Fitting an antibody to ribosomal protein eL31

The target is large ribosomal subunit protein eL31, from the TACK group of archaea: MSEEKEKSKSEEEKAVKAEAKKEIVEERIYTVPLSRAWIMPVTKRAPRAIRILKAFIKRHMKADEGSIVISNEVNEEIWSRGIEKPPRKIRVKAAKDKDGIVTVYLAEGD

The starting binder is an antibody Fv with a heavy and a light chain: VH: EVTLKESGPALVKPTQTLTLTCTFSGFSLSERYVSAGWIRQPPGKALEWLANIYRRGIKLYNPSLKNRLTISKDTSKNQVVLTMTNMDPVDTATYYCARIYIVAFDVWGQGTMVTVSS VL: DIQMTQSPSSLSASVGDRVTITCLASEDISNYLAWYQQKPGKAPKLLIYADNFLESGVPSRFSGSGSGTDYTLTISSLQPEDFATYYCQQYGYFPFTFGGGTKVEIK

Folding the sequences together gives this model.
Amino acid sequence: MSEEKEKSKSEEEKAVKAEAKKEIVEERIYTVPLSRAWIMPVTKRAPRAIRILKAFIKRHMKADEGSIVISNEVNEEIWSRGIEKPPRKIRVKAAKDKDGIVTVYLAEGD
Amino acid sequence: EVTLKESGPALVKPTQTLTLTCTFSGFSLSERYVSAGWIRQPPGKALEWLANIYRRGIKLYNPSLKNRLTISKDTSKNQVVLTMTNMDPVDTATYYCARIYIVAFDVWGQGTMVTVSS
Amino acid sequence: DIQMTQSPSSLSASVGDRVTITCLASEDISNYLAWYQQKPGKAPKLLIYADNFLESGVPSRFSGSGSGTDYTLTISSLQPEDFATYYCQQYGYFPFTFGGGTKVEIK
């Protein structure tokens, strides 16, 4: 970043990357059971696990489904062993911002 | 300033192995919530996802190419490497690396054109 | 594999027009949708993630909406710099897939 003219343009560009700067008003850690996904046919297990996770967050954080953002790290953990073998539980950190948007991260490796 | 730069050969002969390196500047591959991927675009055609590598080392490959692709990273060099075997003229494309920050590909490299011909 | 079908494949519009681009997924993608803008000779640029969240620094004339399988990118008042090809992408369900693109020409 450099002087005033470039600062103005750079400030706009830096705003593009600023999702981590959201003001968090509520943050909780959950161990979400996903084992019910395993009753599905094998090709539908990982998709079901994602839906179970979103429903859990919707219920426990009192959020609308359209306001829940699952981070790529969580999604990757669910898919890491393929569509047929989602984890039986997942430990997540759910962070709600001032606008009511809940972002879900892995609780591990913070 | 966050930037990504692809490097590798511009011309590859059929059957050869392509190795592309993406060098990241302005952020570290070891940062929380950062992952990376490769996308290609044949001239005049749509984007095609190739592979992702995630902070924790999990790798995902496009199933239509999975036997030909290997992705790896070296966090000490802040680099991600894509290897694609058995190149064919149909693989001629611009190859992009891109960062995933939390959700989607938010920063892309400028791309490198790879031509596969005799 | 989830197919992403964009329509129209191309369009022409005047500066100031409202432009709508549709992206249809072959299965429910639960708002795991991003929109990218690509100008000729340039890399794609992220506009919208998670269906309706505007990436920082992107002009407010861009907006996303939709749910389930049906998603829309809207440009409320087309500007000359919006001449580009637009791609949708689902990023929630393996394997990740892009739409075929929509070329927007300004006339």
């Amino acid at each position: 970043m450099s002087e005033e003219k470039e600062k103005s343009k750079s400030e706009e560009e830096k705003a593009v990357k600023a999702e981590a700067k959201k003001e968090i008003v509520e943050e909780r850690i959950y161990t979400v059971p996903l084992s019910r996904a395993w009753i599905m046919p094998v090709t539908k297990r990982a998709p079901r696990a994602i839906r179970i996770l979103k429903a859990f967050i919707k219920r426990h954080m009192k959020a609308d489904e359209g306001s829940i953002v699952i981070s790529n790290e969580v999604n990757e953990e669910i898919w890491s062993r393929g569509i047929e073998k989602p984890p039986r539980k997942i430990r997540v950190k759910a962070a709600k911002d001032k606008d009511g948007i809940v972002t879900v991260y892995l609780a591990e490796g913070d | 300033e966050v930037t990504l730069k692809e490097s590798g050969p511009a011309l590859v002969k059929p059957t050869q192995t392509l190795t592309l390196t993406c060098t990241f500047s302005g952020f570290s591959l070891s940062e929380r919530y950062v992952s990376a991927g490769w996308i290609r675009q044949p001239p005049g055609k749509a984007l095609e996802w190739l592979a992702n590598i995630y902070r924790r080392g999990i790798k995902l490959y496009n199933p239509s190419l999975k036997n030909r692709l290997t992705i790896s990273k070296d966090t000490s060099k802040n680099q991600v490497v894509l290897t694609m075997t058995n190149m064919d003229p149909v693989d001629t494309a611009t190859y992009y690396c891109a960062r995933i920050y939390i959700v989607a590909f938010d920063v892309w490299g400028q791309g490198t054109m790879v031509t596969v011909s005799s | 594999d989830i197919q992403m079908t964009q329509s129209p494949s191309s369009l022409s519009a005047s500066v100031g027009d409202r432009v709508t681009i549709t992206c249809l997924a072959s299965e429910d993608i639960s708002n795991y949708l991003a929109w990218y803008q690509q100008k000729p000779g340039k890399a794609p640029k992220l506009l919208i993630y998670a269906d309706n969240f505007l990436e920082s620094g992107v002009p407010s004339r861009f907006s996303g909406s939709g749910s389930g399988t049906d998603y829309t990118l809207t440009i409320s008042s087309l500007q000359p710099e919006d001449f580009a090809t637009y791609y949708c992408q689902q990023y929630g369900y393996f394997p990740f897939t892009f739409g075929g693109g929509t070329k927007v020409e300004i006339k």

The site centers on a helical stretch of the target from Asn72 to Ser80, which includes Trp79 and the acidic Glu73, Glu76 and Glu77. Another helical patch offers Pro47, Ile50, Arg51 and Lys54, while strands contribute Val69, Ile70 and Tyr105. Binder residues are always marked heavy or light, and all others belong to the target. Numbering runs sequentially along each chain and follows no antibody scheme.

Each step is compared with the incumbent, the best design so far. However plausible they look, the structures and binding effects here are all computed, not measured.

Would changing heavy Ile102 to Tyr make the binder better? Probably not; it looks worse. The isoleucine, in CDR-H3, rests against Ser71 and Tyr105 while its backbone hydrogen-bonds to that of Asn72. With tyrosine, the binder cannot be placed reliably on the target. The ring may be too bulky for this spot, though there are no dependable contacts to confirm it. The starting design stays.

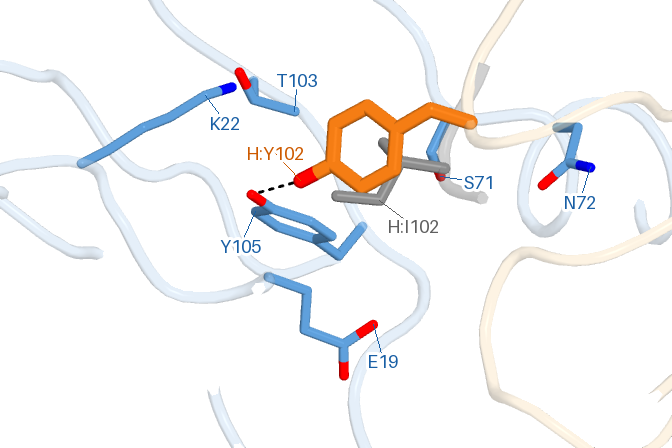
Heavy Ile102 to Tyr near Ser71, Asn72 and Tyr105, with the old side chain in gray, the new one in orange and target residues in blue. Throughout, dashed lines are the polar contacts of just the one model drawn; the text goes by what most predictions agree on, which may be fewer bonds.

Does light Glu55 to Arg improve, impair or maintain binding? It is predicted to maintain it. The glutamate in CDR-L2 sits close to Glu19, another negative charge. Arginine removes that pairing but finds no lasting partner, which suggests the repulsion costs little. The substitution is not kept.

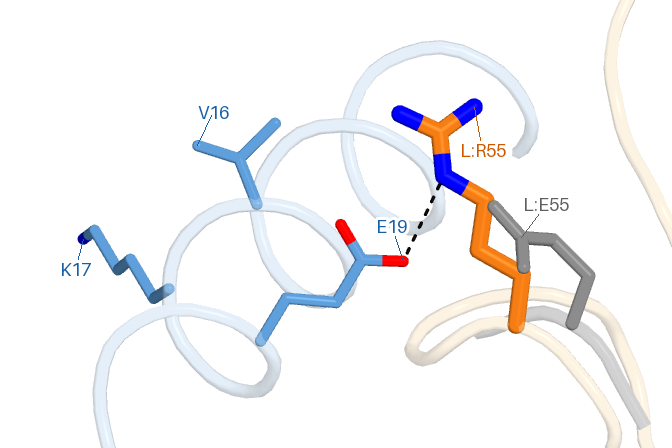
Light Glu55 to Arg, with the target's Val16, Lys17 and Glu19.

How does heavy Tyr33 to Trp alter the interaction? The modelled interaction is diminished. In CDR-H1, the tyrosine lies against Tyr105, whereas the tryptophan variant yields no trustworthy arrangement of the complex. Poor accommodation of the larger ring is a reasonable guess, and the tyrosine stays.

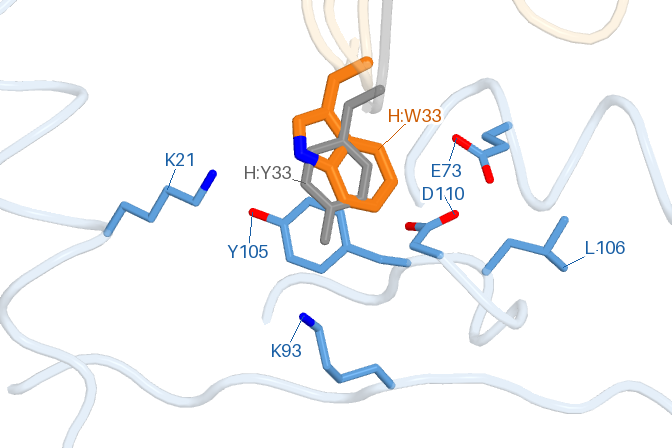
Heavy Tyr33 to Trp, with target residues including Glu73, Tyr105 and Leu106.

Do heavy Tyr33 to Leu and light Tyr32 to His together make the association less stable? No, predicted stability is about the same. The leucine still meets Tyr105 and also reaches Glu73, while the histidine in CDR-L1 keeps Ile70 but gives up Ile50. Elsewhere, the backbone of light Tyr91 gains a hydrogen bond to Asn75, heavy Arg55 loses its salt bridge to Glu73, and light Tyr93 leaves Ile50. Gains and losses may cancel, and neither substitution is carried forward.

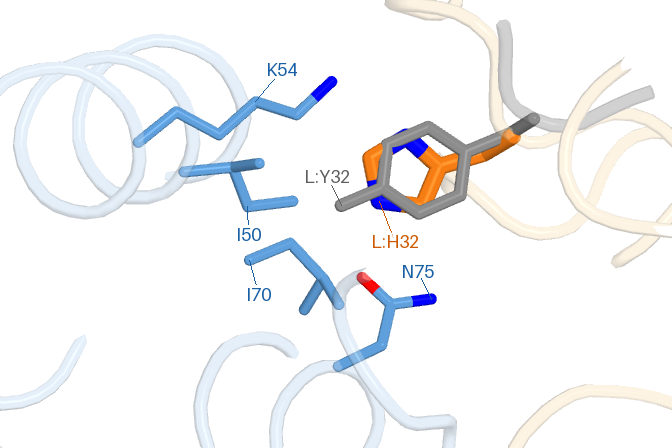
Light Tyr32 to His among the target's Ile50, Lys54, Ile70 and Asn75.

Does heavy Ile100 to Gln reduce affinity? No, it leaves the expected affinity about where it is. Like the isoleucine, this CDR-H3 glutamine leans on Asn72, and it adds a backbone hydrogen bond there. Heavy Arg55 also pairs with Glu108 and light Tyr91 bonds to Asn75, while light Tyr93 loses Ile50. New polar contacts must repay the cost of shedding water, which may be why they bring no clear benefit. The incumbent holds.

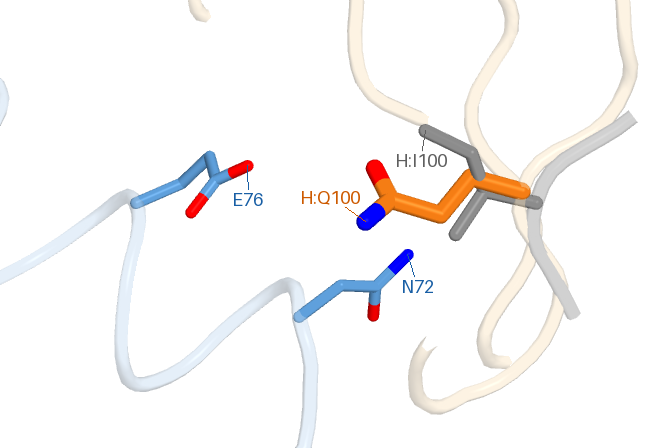
Heavy Ile100 to Gln beside the target's Asn72 and Glu76.

In which direction does light Tyr32 to Ser shift affinity? Neither; computed affinity is essentially unchanged. The small serine gives up the ring's contacts with Ile50 and Ile70. The salt bridges from heavy Arg55 to Glu73 and heavy Arg56 to Glu77 also go, as does the contact of light Tyr93 with Ile50, while light Tyr91 gains its bond to Asn75. The contacts do not explain why so much loss is tolerated. The starting design remains the incumbent.

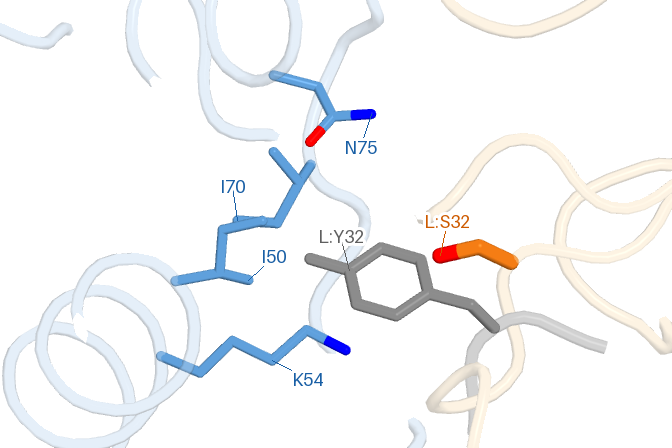
Light Tyr32 to Ser, with the target's Ile50, Lys54, Ile70 and Asn75.

Would light Asn52 to Arg with light Gly92 to Met make the binder better? Probably, yes. The glycine in CDR-L3 offers only backbone hydrogen bonds, to Asn75 and Trp79. Methionine lays a flexible, nonpolar side chain across Pro47, Ile50 and Arg51. Light Tyr93 loses its own contact with Ile50, and light Asp28 gains a backbone hydrogen bond to Arg51.

In CDR-L2, the asparagine has no regular partner, and the arginine only grazes Gly66. The methionine's packing is therefore a tempting explanation, but the substitutions arrive together and neither can take the credit alone. Both enter the new incumbent.

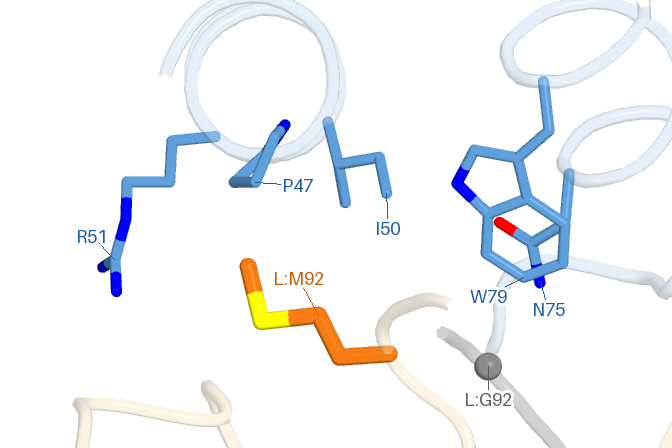
Light Gly92 to Met, with the target's Pro47, Ile50, Arg51, Asn75 and Trp79.

Does heavy Leu60 to Phe improve, impair or maintain binding? It is predicted to improve it greatly. The leucine in CDR-H2 hardly reaches Trp79, but phenylalanine settles against Glu76, Trp79 and Ser80. A broad, flat ring probably covers this face of the helix better than a shorter, branched side chain can. The binder also shifts on the target, gaining the backbone bond from light Tyr91 to Asn75 and losing a salt bridge from light Glu27 to Lys44. This design becomes the incumbent.

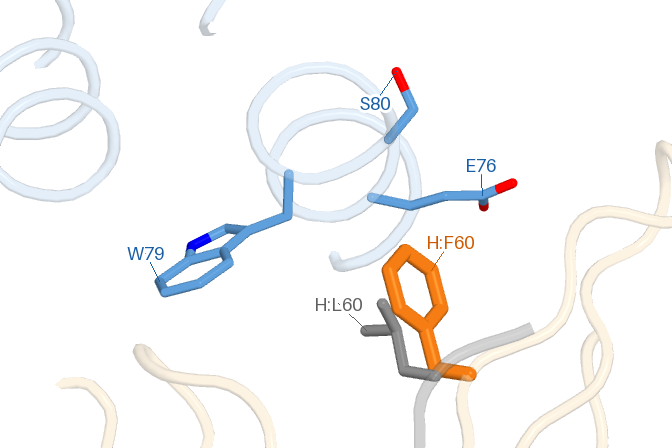
Heavy Leu60 to Phe beside the target's Glu76, Trp79 and Ser80.

What does light Met92 to Phe do to the interaction? It leaves the modelled interaction much as it is. The ring covers the same Pro47, Ile50 and Arg51. In the current incumbent, the methionine has backbone hydrogen bonds to Asn75 and Trp79; phenylalanine retains the latter, and heavy Ser35 picks up a bond to Asn72. The patch seems to accept either large nonpolar side chain, and methionine stays.

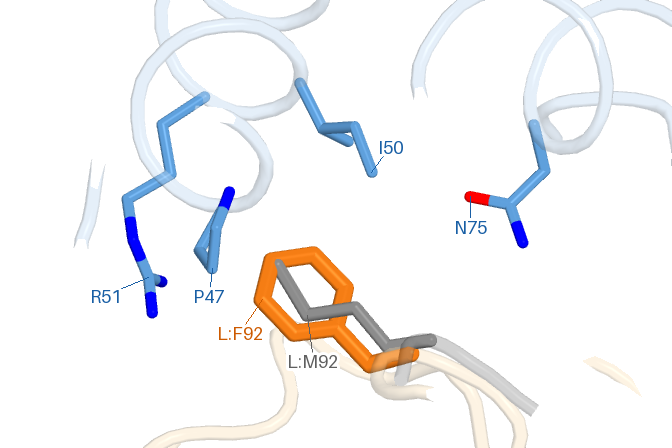
Light Met92 to Phe, with the target's Pro47, Ile50, Arg51 and Asn75.

Does heavy Ile102 to Gln destabilize the association? No, computed stability is about the same. Glutamine loses Ser71 but preserves the contact with Tyr105 and the backbone pairing with Asn72. Set beside the tyrosine result, which comes from an earlier incumbent, this suggests that fit matters more here than a strictly nonpolar character. Isoleucine is retained.

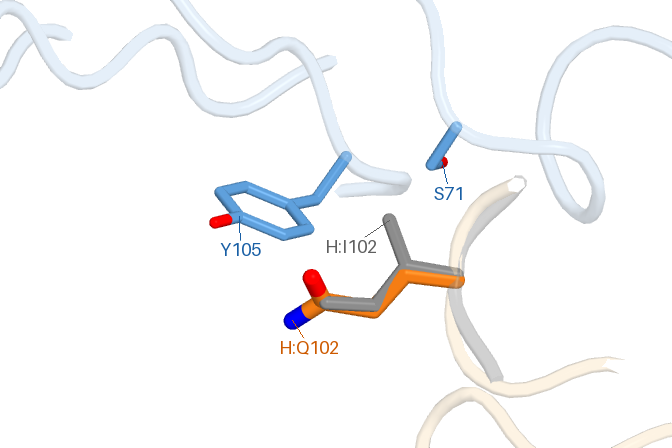
Heavy Ile102 to Gln near Ser71 and Tyr105, with the old binder superimposed on the new pose.

Does light Phe94 to Thr reduce affinity? Yes, predicted affinity falls sharply. The CDR-L3 phenylalanine lies against Trp79, which the short threonine only brushes. Heavy Ile102 also loses Tyr105, and light Tyr91 loses its bond to Asn75. New hydrogen bonds from heavy Ser35 to Asn72 and light Tyr32 to Asn75 apparently cannot compensate. Covering Trp79 looks central to this interface, and the incumbent keeps its ring.

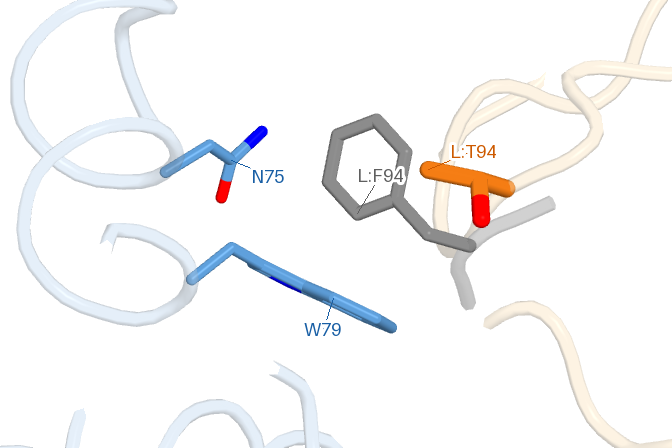
Light Phe94 to Thr beside the target's Asn75 and Trp79.

Which way do heavy Arg32 to Lys and light Asp28 to Leu move affinity? Neither way; it is expected to stay roughly level. The CDR-H1 arginine forms salt bridges with Glu73 and Glu108 and bonds to the backbone of Leu106, while lysine holds only Glu108. The CDR-L1 leucine gives up the aspartate's salt bridge, packing and backbone bond with Arg51, and heavy Tyr33 loses Glu73. These charged contacts may be worth little in competition with water. Neither substitution is kept.

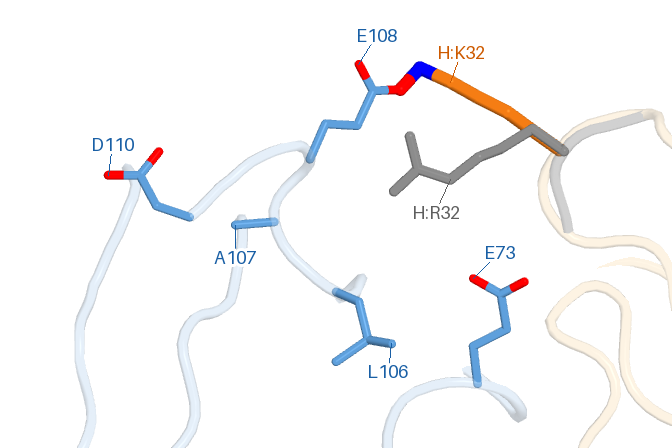
Heavy Arg32 to Lys, with target residues including Glu73, Leu106 and Glu108.

Would light Asp28 to Ile make the binder better? Probably not; it looks unchanged. The aspartate's close engagement with Arg51 dwindles to a glancing touch. With no second substitution to cloud the comparison, this step is clearer evidence that the salt bridge is dispensable. The incumbent stands.

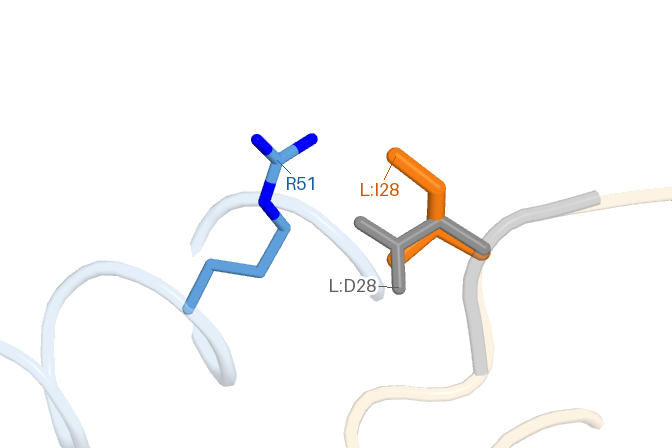
Light Asp28 to Ile near Arg51, with the old binder overlaid on the new pose.

Is binding improved, impaired or maintained by heavy Tyr54 to Leu? The prediction is that it is maintained. This CDR-H2 tyrosine hydrogen-bonds to Asn72 and presses against both Asn72 and Glu76. Leucine keeps only Glu76, while heavy Asn52 gains a hydrogen bond to that glutamate and light Tyr32 meets Asn75. The ring appears replaceable, but the incumbent does not change.

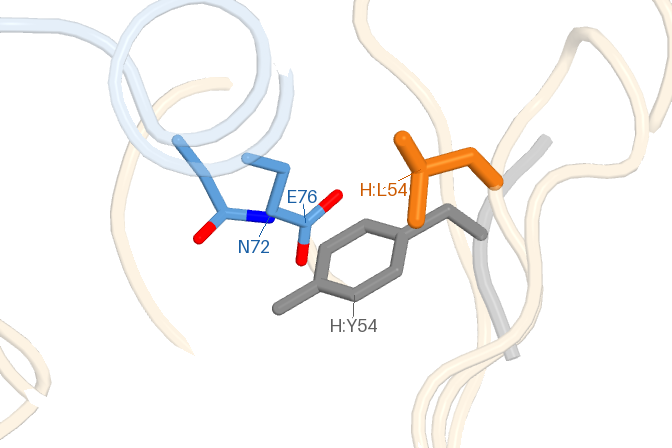
Heavy Tyr54 to Leu beside the target's Asn72 and Glu76.

How do light Ser30 to Asp and light Tyr91 to Phe alter the interaction? The modelled interaction is greatly diminished. In CDR-L1, the aspartate keeps the serine's backbone bond to Lys54 and adds packing and a salt bridge there, but it also brings a negative charge close to Glu65. In CDR-L3, the phenylalanine loses the tyrosine's backbone bond to Asn75 and has no persistent contact. Light Ala50 comes away from Val69, although heavy Arg32 gains a salt bridge to Asp110 and heavy Ser35 a bond to Asn72. Repulsion, a disturbed loop or both could be responsible, and the pair is dropped.

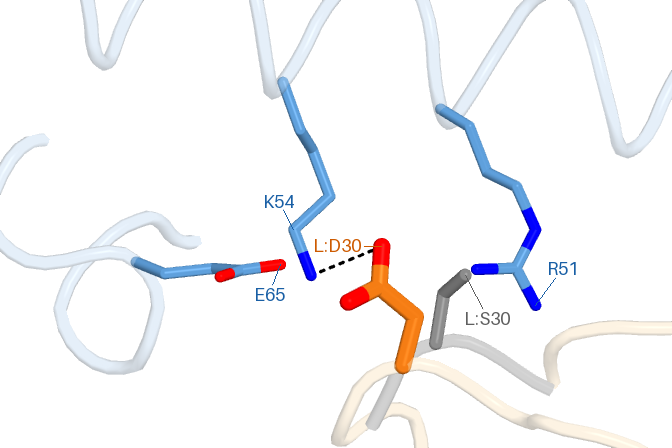
Light Ser30 to Asp, with the target's Arg51, Lys54 and Glu65.

Does heavy Tyr54 to Gly make the association less stable? No, it is predicted to become more stable. Glycine surrenders the tyrosine's contacts with Asn72 and scarcely reaches Glu76, and heavy Ile102 loses Ser71. However, heavy Ser35 now hydrogen-bonds to both Asn72 and Glu76.

Removing the side chain may let the helix settle against that serine in a way that neither tyrosine nor leucine allows. The serine's bond to Asn72 also appears in variants that fare no better or much worse, so its bond to Glu76 is the more distinctive change. The glycine is carried forward.

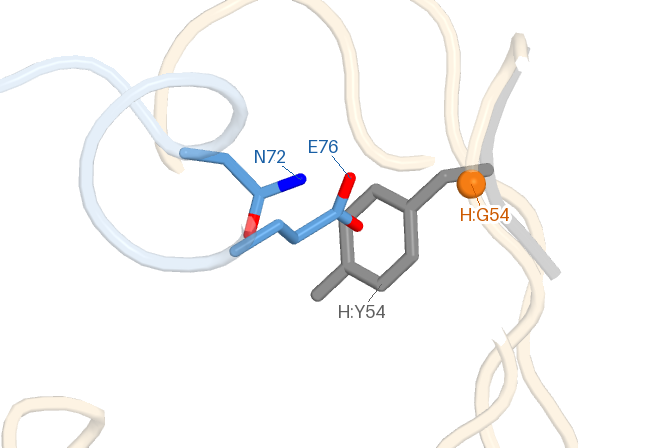
Heavy Tyr54 to Gly beside the target's Asn72 and Glu76.

Does heavy Arg32 to Met lower affinity? No, computed affinity stays about the same. Methionine abandons the arginine's contacts with Glu73, Leu106 and Glu108, and heavy Tyr33 loses Glu73 as well. Salt bridges form instead from heavy Arg55 to Glu73 and from light Asp28 to Arg51, which may offset the loss. The incumbent keeps its arginine.

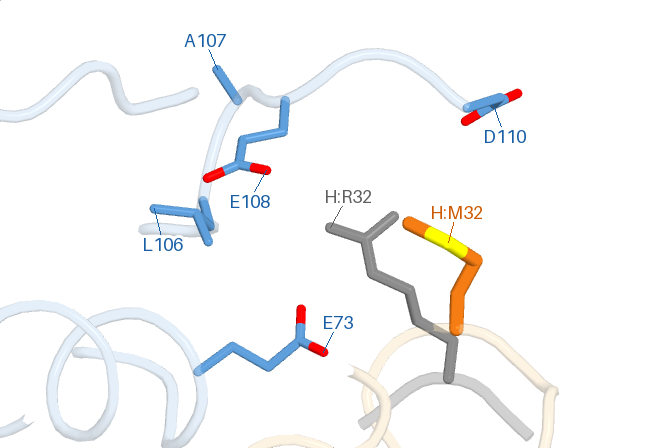
Heavy Arg32 to Met, with target residues including Glu73, Leu106 and Glu108.

The best design of the series combines light Asn52 to Arg, light Gly92 to Met, heavy Leu60 to Phe and heavy Tyr54 to Gly. It ranks far above the start, and its interface is predicted with confidence.

Its sequence is: VH: EVTLKESGPALVKPTQTLTLTCTFSGFSLSERYVSAGWIRQPPGKALEWLANIGRRGIKFYNPSLKNRLTISKDTSKNQVVLTMTNMDPVDTATYYCARIYIVAFDVWGQGTMVTVSS VL: DIQMTQSPSSLSASVGDRVTITCLASEDISNYLAWYQQKPGKAPKLLIYADRFLESGVPSRFSGSGSGTDYTLTISSLQPEDFATYYCQQYMYFPFTFGGGTKVEIK

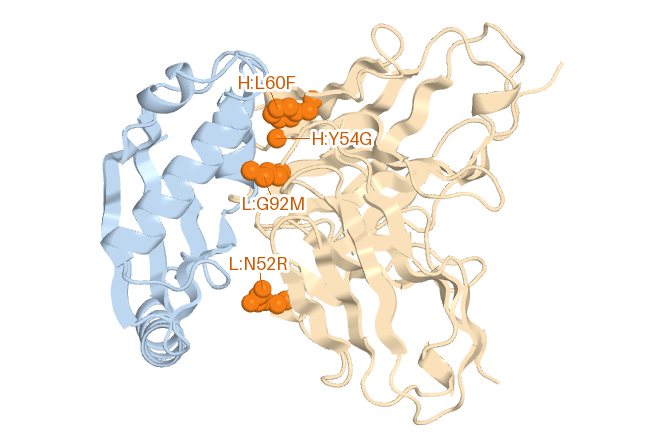
The whole final complex, with the target in pale blue, the binder in pale orange and side chains that differ from the start as orange spheres.

What does this target want from a binder? Above all, the predictions favor aromatic cover around Trp79, from phenylalanines at heavy 60 and light 94. They also favor designs with a large nonpolar side chain at light 92, over Pro47, Ile50 and Arg51. Methionine and phenylalanine serve about equally there, though both are seen only alongside light Arg52. Next to Asn72 and Glu76 the preference seems to be for room, with glycine at heavy 54 and hydrogen bonds from heavy Ser35. By Tyr105, heavy 102 does well with a medium-sized side chain that preserves its backbone pairing with Asn72.

The predictions argue against extra bulk near Tyr105, whether tyrosine at heavy 102 or tryptophan at heavy 33, against a small polar residue at light 94, and against combining light Asp30 with light Phe91. Salt bridges from heavy 32 and light 28 can be lost with little computed effect, so the fit along the helix from Asn72 to Ser80 deserves attention before any added charge pairs.